# Tuning an antibody against a DUF91 domain-containing protein

The target is a DUF91 domain-containing protein from a Thermoprotei archaeon: MYHGLKGSKVEVDVIIREGEVVAIEAESYAEEEDVDALALKTRYLERILGKRVAKAYIVAVNISKEALKRAKELGIEAISGNTVG

The starting antibody Fv, with each chain numbered sequentially: VH: EVKLHQSGAELVNPGASVKISCKAPGYAVNNDFTEWVKQRPGHGLEWIGEIFPVTGATNYNEKFKDKATFTADTSSNTAYMQLSSLTSDDSAVYYCAKWLLHYWGQGTTVTVSS VL: DIELTQSPSSMYASLGERVTITCKASQDIDGTLNWFQQKPGKSPKTLIYHASNLLDGVPSRFSGSGSGQDYSLIISSLEFEDMGIYYCLQLSITTITFGGGTKLELK

Structure prediction before any mutation:
């Protein structure tokens, strides 16, 4: 069973867990540019909070091979149902 | 300990341009803004602007938008600031900084001769 | 744009004295204010982030307080190595603003 998110919007959710800030981006299909956009949004978020974001996650129904590789390069955790490409 | 290394001092003529480099250790640097700061005696610190190397996104202080241009080379972990049309008001120490201004370079002195 | 007004612009203080430096923002900044120290010939060094959080390795005699528009840096008992210039700094999403600085000198 999988849960998809609507595909055309980019969203960033913030949770604070045990004193750590976590950023989450949900996509139906994640591409490399979505990963890069999350990295940027995370840096803006840190400025508002005055605190480093401990972890950033990209959550997608489908993720491209390029986006998965990019996520690893940027230290972003990827959670997906499928890898495409 | 993270150290940012800036290029050396510059002595330049009015009307010329100069390009200052800021190099950082590789593994965390591209996924963070590089900030640029100007310091003149008696004028304190002035934020020039910033670049996010991953996307190339920039934000400029309006005062410096026609003076400074930021670029970055992610393969070498180096950010650059070019200052154009130099005048004596541009003589200053220029710093780069990263990680919410927690890590600073050693500064680059630019002197514009008369 | 947000403006920061530091007070005083300079001051003299004796060793062991309690020192307070203030920073007033032109609008509510919800604690997005850092404090920096710069000693002669050195790069700036962050002391406090987000109004009151002391960075690791910064002496506990330093503290920060404030909310809204009004913020303070406090040195509980001045030491010789604390001489220098202190800046407040505000972090917005796409802009950064520095205060004018406070020069702290030995009396």
């Amino acid at each position: 069973m999988y849960h998809g998110l609507k595909g055309s919007k980019v969203e960033v959710d913030v949770i604070i867990r045990e004193g750590e800030v976590v950023a989450i981006e949900a996509e139906s299909y994640a591409e490399e540019e979505d990963v890069d956009a999350l990295a940027l949004k995370t840096r803006y978020l840190e400025r508002i909070l005055g605190k480093r974001v401990a972890k950033a996650y990209i959550v997608a129904v489908n993720i491209s091979k390029e986006a998965l590789k990019r996520a690893k390069e940027l230290g972003i955790e990827a959670i997906s149902g499928n890898t495409v490409g | 300990e993270v150290k940012l290394h800036q290029s050396g001092a510059e002595l330049v003529n009015p009307g010329a341009s100069v390009k200052i480099s800021c190099k950082a250790p590789g593994y965390a640097v591209n996924n963070d803004f590089t900030e640029w700061v100007k310091q003149r005696p008696g004028h304190g610190l002035e934020w020039i602007g910033e670049i996010f190397p991953v996307t190339g996104a920039t934000n400029y202080n309006e005062k410096f938008k026609d003076k400074a241009t930021f670029t970055a080379d992610t393969s070498s972990n180096t950010a650059y600031m070019q200052l154009s049309s130099l005048t004596s008001d541009d003589s200053a120490v220029y710093y780069c900084a990263k990680w919410l201004l927690h890590y600073w370079g050693q500064g680059t002195t630019v002197t514009v001769s008369s | 744009d947000i403006e920061l007004t530091q007070s005083p612009s300079s001051m003299y203080a004796s060793l062991g004295e309690r020192v307070t430096i203030t920073c007033k923002a032109s609008q509510d900044i919800d604690g997005t204010l850092n404090w920096f120290q710069q000693k002669p010939g050195k790069s700036p060094k962050t002391l406090i982030y987000h109004a009151s959080n002391l960075l690791d390795g910064v002496p506990s005699r330093f503290s920060g307080s404030g909310s809204g528009q009004d913020y303070s840096l406090i040195i509980s008992s001045l030491e010789f190595e604390d001489m220098g210039i202190y800046y407040c700094l505000q972090l917005s999403i796409t802009t950064i603003t520095f205060g004018g600085g406070t020069k702290l000198e030995l009396k």

All structures and effects here come from computational prediction, and none is measured.

## Heavy-chain N59D

Problem: Would you expect heavy-chain N59D to destabilise the complex?

Solution: Yes, it is predicted to. In CDR-H2, N59 hydrogen-bonds to target Y44, while D59 only grazes it, perhaps because aspartate lacks the amide's hydrogen-bond donor. Heavy-chain V54 also leaves target D36, and light-chain I93 loses a backbone hydrogen bond to target R47. N59 stays.

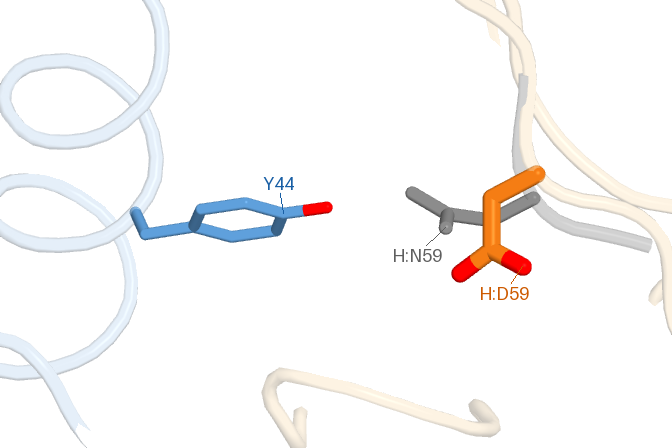
Heavy-chain N59D near target Y44, with the old binder overlaid on the new pose: old side chain gray, new orange, target blue. Each close-up shows one of several predicted models, with close polar atoms joined by dashes; the discussion ignores those that don't recur across predictions.

## Heavy-chain F52L/L100F

Problem: If the baseline acquires heavy-chain F52L/L100F, which way does binding move?

Solution: Upward, by prediction. In CDR-H2, the smaller L52 keeps target L40 and R43 but gives up A39. In CDR-H3, F100 rests against target E46, which leucine scarcely reached. A few contacts elsewhere disappear, and neither swap can claim the gain alone. Both enter the baseline.

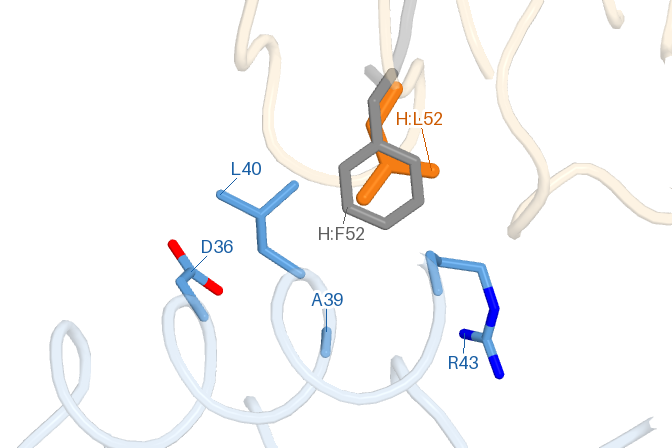
Heavy-chain F52L with target D36, A39, L40 and R43.

## Heavy-chain V29I/F33W

Problem: Is binding impaired by heavy-chain V29I/F33W?

Solution: Yes, it is predicted to weaken. Both swaps lie in CDR-H1, where position 29 makes no lasting target contact either way. F33 lies against target L40, R43, Y44 and R47; W33 loses R47, although light-chain T94 gains target Y44. Tryptophan may be too bulky, but its effect isn't isolated. The baseline stands.

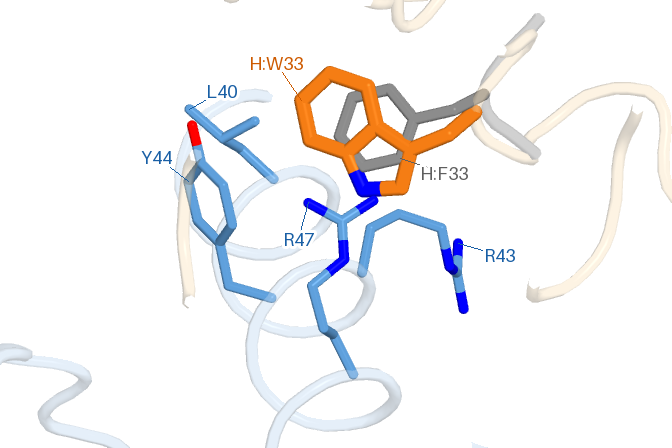
Heavy-chain F33W with target L40, R43, Y44 and R47.

## Heavy-chain L52I

Problem: Would you expect heavy-chain L52I to help the binder engage the target?

Solution: No, it is expected to hinder engagement. L52 touches target L40 and R43, but I52 reaches only L40. Heavy-chain A57 also loses target L40, while heavy-chain T55 gains target L74. Isoleucine branches nearer the backbone, which may fit this helical surface less well. L52 stays.

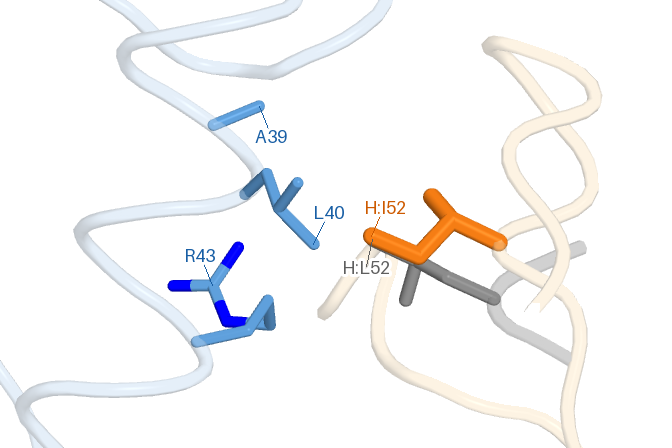
Heavy-chain L52I with target A39, L40 and R43.

## Heavy-chain F33K

Problem: Should heavy-chain F33K destabilise the complex?

Solution: Yes, the predicted loss is large. The mutant has no reliable pose, so its contacts are unknown. Lysine would put a positive charge into a largely nonpolar contact beside target R43 and R47, a plausible cause. The swap is dropped.

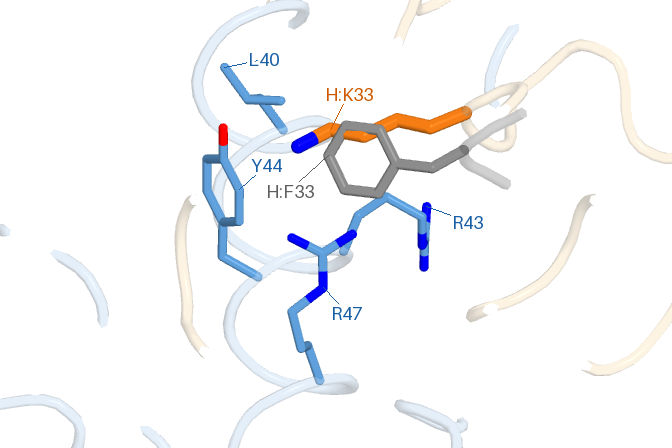
Heavy-chain F33K overlaid on the earlier design's pose, with target L40, R43, Y44 and R47.

## Heavy-chain F33E

Problem: Suppose the baseline takes heavy-chain F33E. Where does binding go?

Solution: Sharply downward, the prediction says. Glutamate could in principle pair with the target's arginines, yet again no dependable pose emerges. With both charges faring badly, this site seems to need a hydrophobic side chain. The baseline is unchanged.

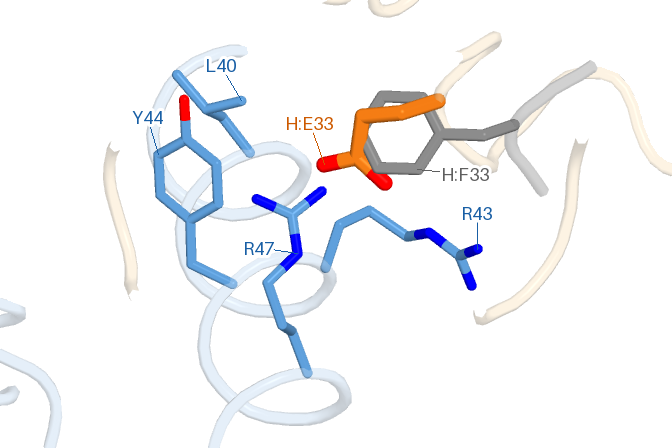
Heavy-chain F33E with target L40, R43, Y44 and R47.

## Heavy-chain A57L/F100W

Problem: Does heavy-chain A57L/F100W impair binding?

Solution: Yes, predicted binding falls. In CDR-H2, L57 touches target L40 just as alanine does. W100 keeps target E46 and adds R47. These contacts don't explain the decline, and either larger side chain could be responsible. Neither is kept.

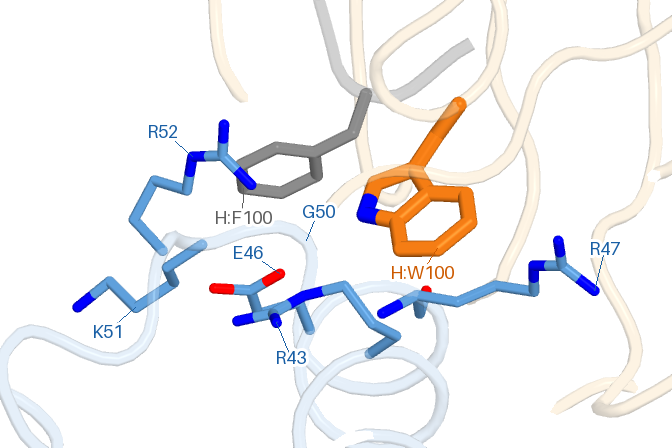
Heavy-chain F100W with target residues including R43, E46, R47 and R52.

## Heavy-chain L52V and light-chain L91S

Problem: Would heavy-chain L52V with light-chain L91S help engagement?

Solution: No, it is predicted to hinder it badly. V52 loses target R43 and hardly reaches L40, while S91 in CDR-L3 still touches target R47. Heavy-chain N31 and light-chain S92 lose backbone hydrogen bonds to target R43 and R47, respectively, and light-chain I93 leaves target Y44. Valine may be too short, though the swaps aren't separated. Both are discarded.

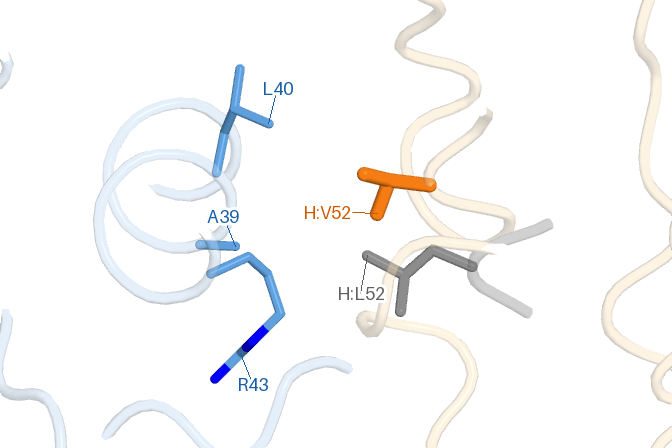
Heavy-chain L52V with target A39, L40 and R43.

## Light-chain I93Y

Problem: Would you expect light-chain I93Y to destabilise the complex?

Solution: No, predicted stability stays about the same. In CDR-L3, I93 touches target Y44 and I48 and makes a backbone hydrogen bond to target R47. Y93 holds no consistent contact, and light-chain S92 loses its bond to R47 too. The contacts don't explain why this costs so little. I93 remains.

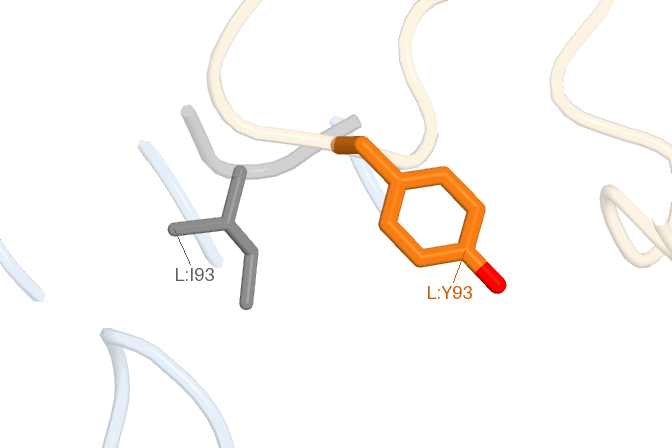
Light-chain I93Y, with the old binder overlaid on the new pose and no target residue near enough to draw.

## Heavy-chain F33L

Problem: If the baseline gains heavy-chain F33L, which way does binding shift?

Solution: Upward, according to the prediction. L33 keeps target R43 and Y44 but releases L40 and R47. Heavy-chain E50 gains a hydrogen bond to target Y44, and heavy-chain L52 picks up target A39, although heavy-chain A57 loses target L40. A smaller side chain that is still hydrophobic may let its neighbours settle better. L33 joins the baseline.

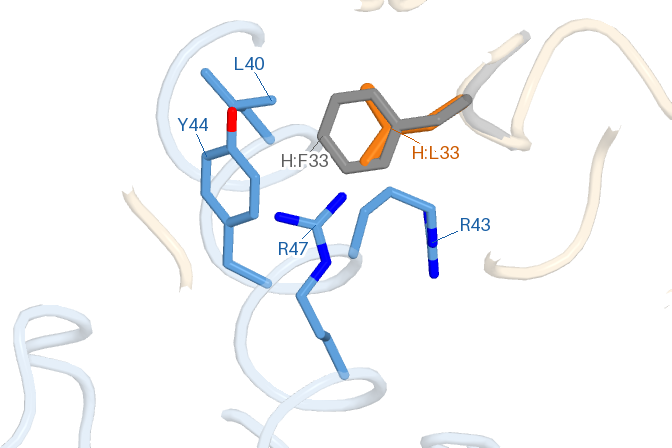
Heavy-chain F33L with target L40, R43, Y44 and R47.

## Heavy-chain F100N

Problem: Is binding impaired by heavy-chain F100N?

Solution: No, it is predicted to be roughly preserved. In the current baseline, F100 spans target R43, E46 and R47. N100 touches only R47 but hydrogen-bonds to it, which may offset the lost packing. F100 is retained.

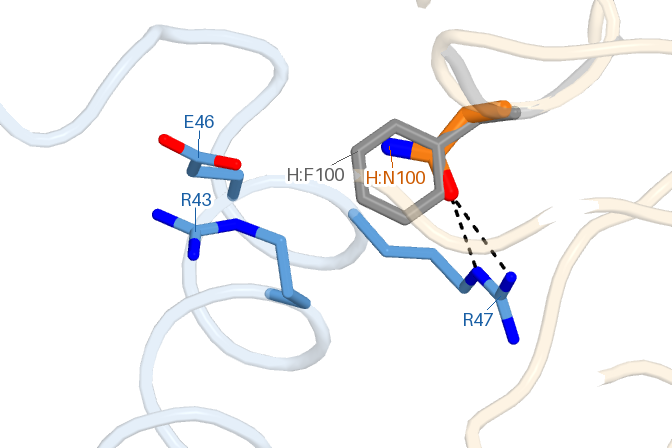
Heavy-chain F100N with target R43, E46 and R47.

## Heavy-chain V54I and light-chain L91K

Problem: Should heavy-chain V54I with light-chain L91K help the binder engage?

Solution: No, predicted engagement is about level. In CDR-H2, I54 repeats valine's backbone hydrogen bond to target R70 and its contact with target L74. K91 lies against target R47 as leucine does. Light-chain H50 loses a hydrogen bond to the backbone of target I48. Neither swap is adopted.

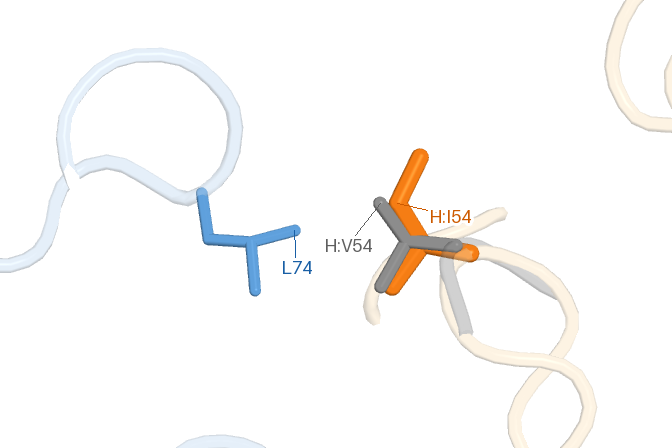
Heavy-chain V54I with target L74.

## Light-chain L91K

Problem: Does light-chain L91K alone destabilise the complex?

Solution: No, computed stability hardly moves. K91 still touches target R47, perhaps through its hydrocarbon stem, and light-chain H50 again loses its bond to target I48. The match with the previous mutant suggests V54I also has little effect. L91 stays.

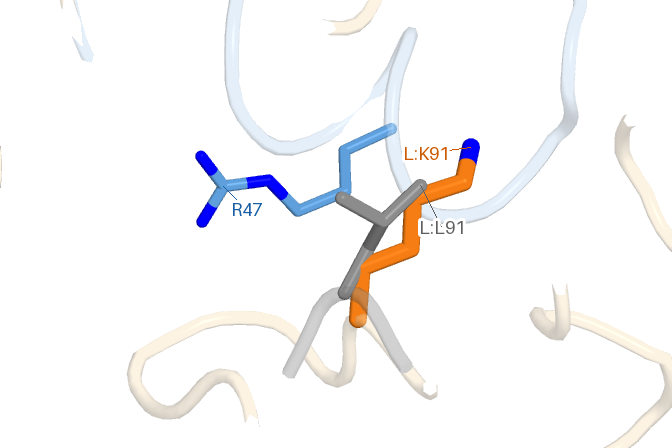
Light-chain L91K with target R47.

## Heavy-chain L52V/N59S

Problem: Give the baseline heavy-chain L52V/N59S, and which way does binding move?

Solution: Steeply downward, by prediction. L52 covers target A39, L40 and R43, whereas V52 merely brushes L40. Position 59 only skims target Y44 with either residue. Valine is never tested alone, but two large losses sharing L52V point to its short reach. The baseline holds.

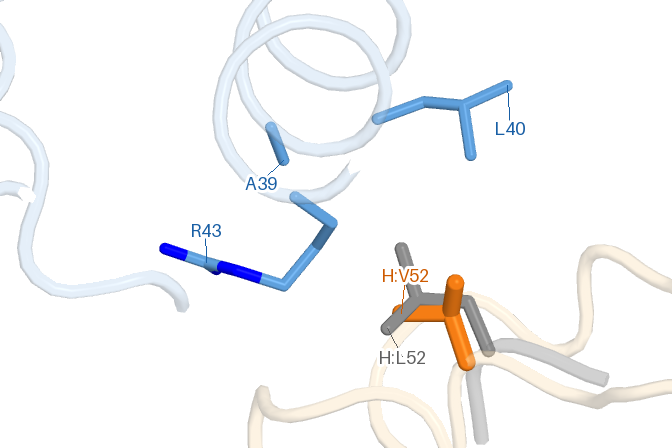
Heavy-chain L52V with target A39, L40 and R43.

## Heavy-chain D32K

Problem: Is binding harmed by heavy-chain D32K?

Solution: Yes, it is expected to weaken. In CDR-H1, D32 forms a salt bridge with target R52 while sitting near the like-charged target E46. K32 bridges to E46 instead, but sits near the positive target R43. Each has one attraction and one repulsion, so the R52 pairing may be the more valuable. D32 stays.

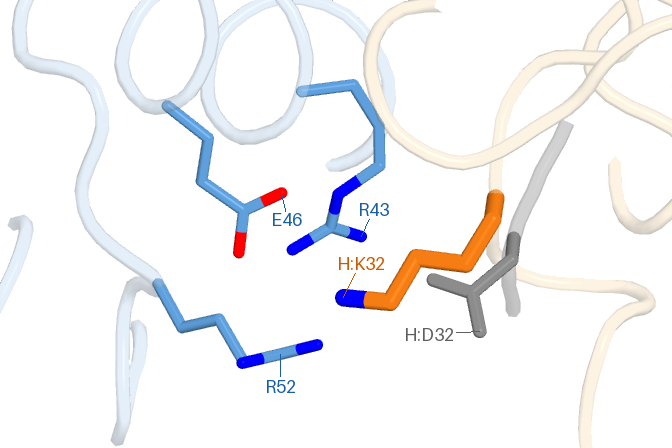
Heavy-chain D32K with target R43, E46 and R52.

## Heavy-chain D32T and light-chain I93Y

Problem: Would you expect heavy-chain D32T with light-chain I93Y to aid engagement?

Solution: No, it is predicted to hinder it. T32 gives up the salt bridge to target R52. Y93 trades target K9, V10, Y44 and I48 for L5. Heavy-chain V54 loses its bond to target R70, while new heavy-chain contacts form with target Y44 and L74. Since I93Y was neutral on an earlier baseline, the missing salt bridge is the likelier cause. Neither swap is kept.

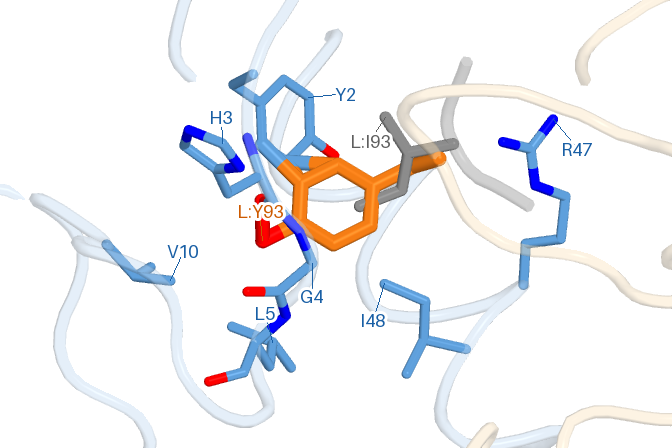
Light-chain I93Y with target residues including L5, V10, R47 and I48.

## Heavy-chain V54A

Problem: Would heavy-chain V54A destabilise the complex?

Solution: No, modelled stability is about the same. A54 keeps the backbone hydrogen bond to target R70, which needs no particular side chain. It loses target L74, but heavy-chain T55 picks up that contact, possibly compensating. V54 remains.

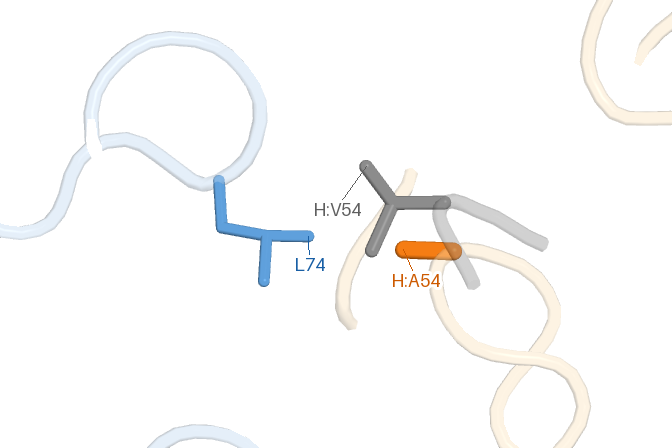
Heavy-chain V54A with target L74.

## The best design and what the target wants

The best design carries heavy-chain F33L/F52L/L100F and is predicted to bind better than the start, with a confidently modelled interface: VH: EVKLHQSGAELVNPGASVKISCKAPGYAVNNDLTEWVKQRPGHGLEWIGEILPVTGATNYNEKFKDKATFTADTSSNTAYMQLSSLTSDDSAVYYCAKWFLHYWGQGTTVTVSS VL: DIELTQSPSSMYASLGERVTITCKASQDIDGTLNWFQQKPGKSPKTLIYHASNLLDGVPSRFSGSGSGQDYSLIISSLEFEDMGIYYCLQLSITTITFGGGTKLELK

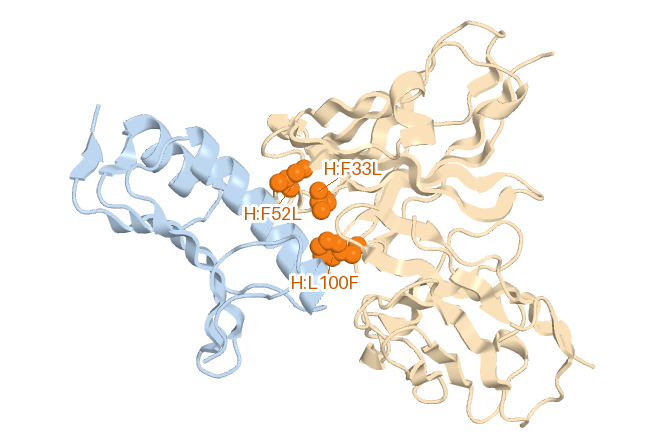
The final complex, target pale blue and binder pale orange, with side chains that differ from the start as orange spheres.

The predictions favor medium-sized hydrophobic side chains against the target's helical patch of A39, L40, R43 and Y44. Leucine does best at heavy-chain 33 and appears in the best designs at heavy-chain 52. Avoid charge at 33 and probably tryptophan too, and avoid isoleucine and valine at 52.

Around that patch, the modelled interface pairs acids with the target's arginines. Heavy-chain D32 meets target R52, and both mutants that break this bridge fare worse. Heavy-chain E35 and E50 meet target R47, though neither is tested by a swap. An extra acid is not automatically useful, as heavy-chain N59D shows.

Other positions look more forgiving. Heavy-chain 100 accepts phenylalanine or a hydrogen-bonding asparagine, heavy-chain 54 accepts alanine, valine or isoleucine, light-chain 91 tolerates lysine, and light-chain 93 tolerates tyrosine as a single swap. Overall, the predictions favor a well-fitted nonpolar core with its salt bridges intact over added bulk.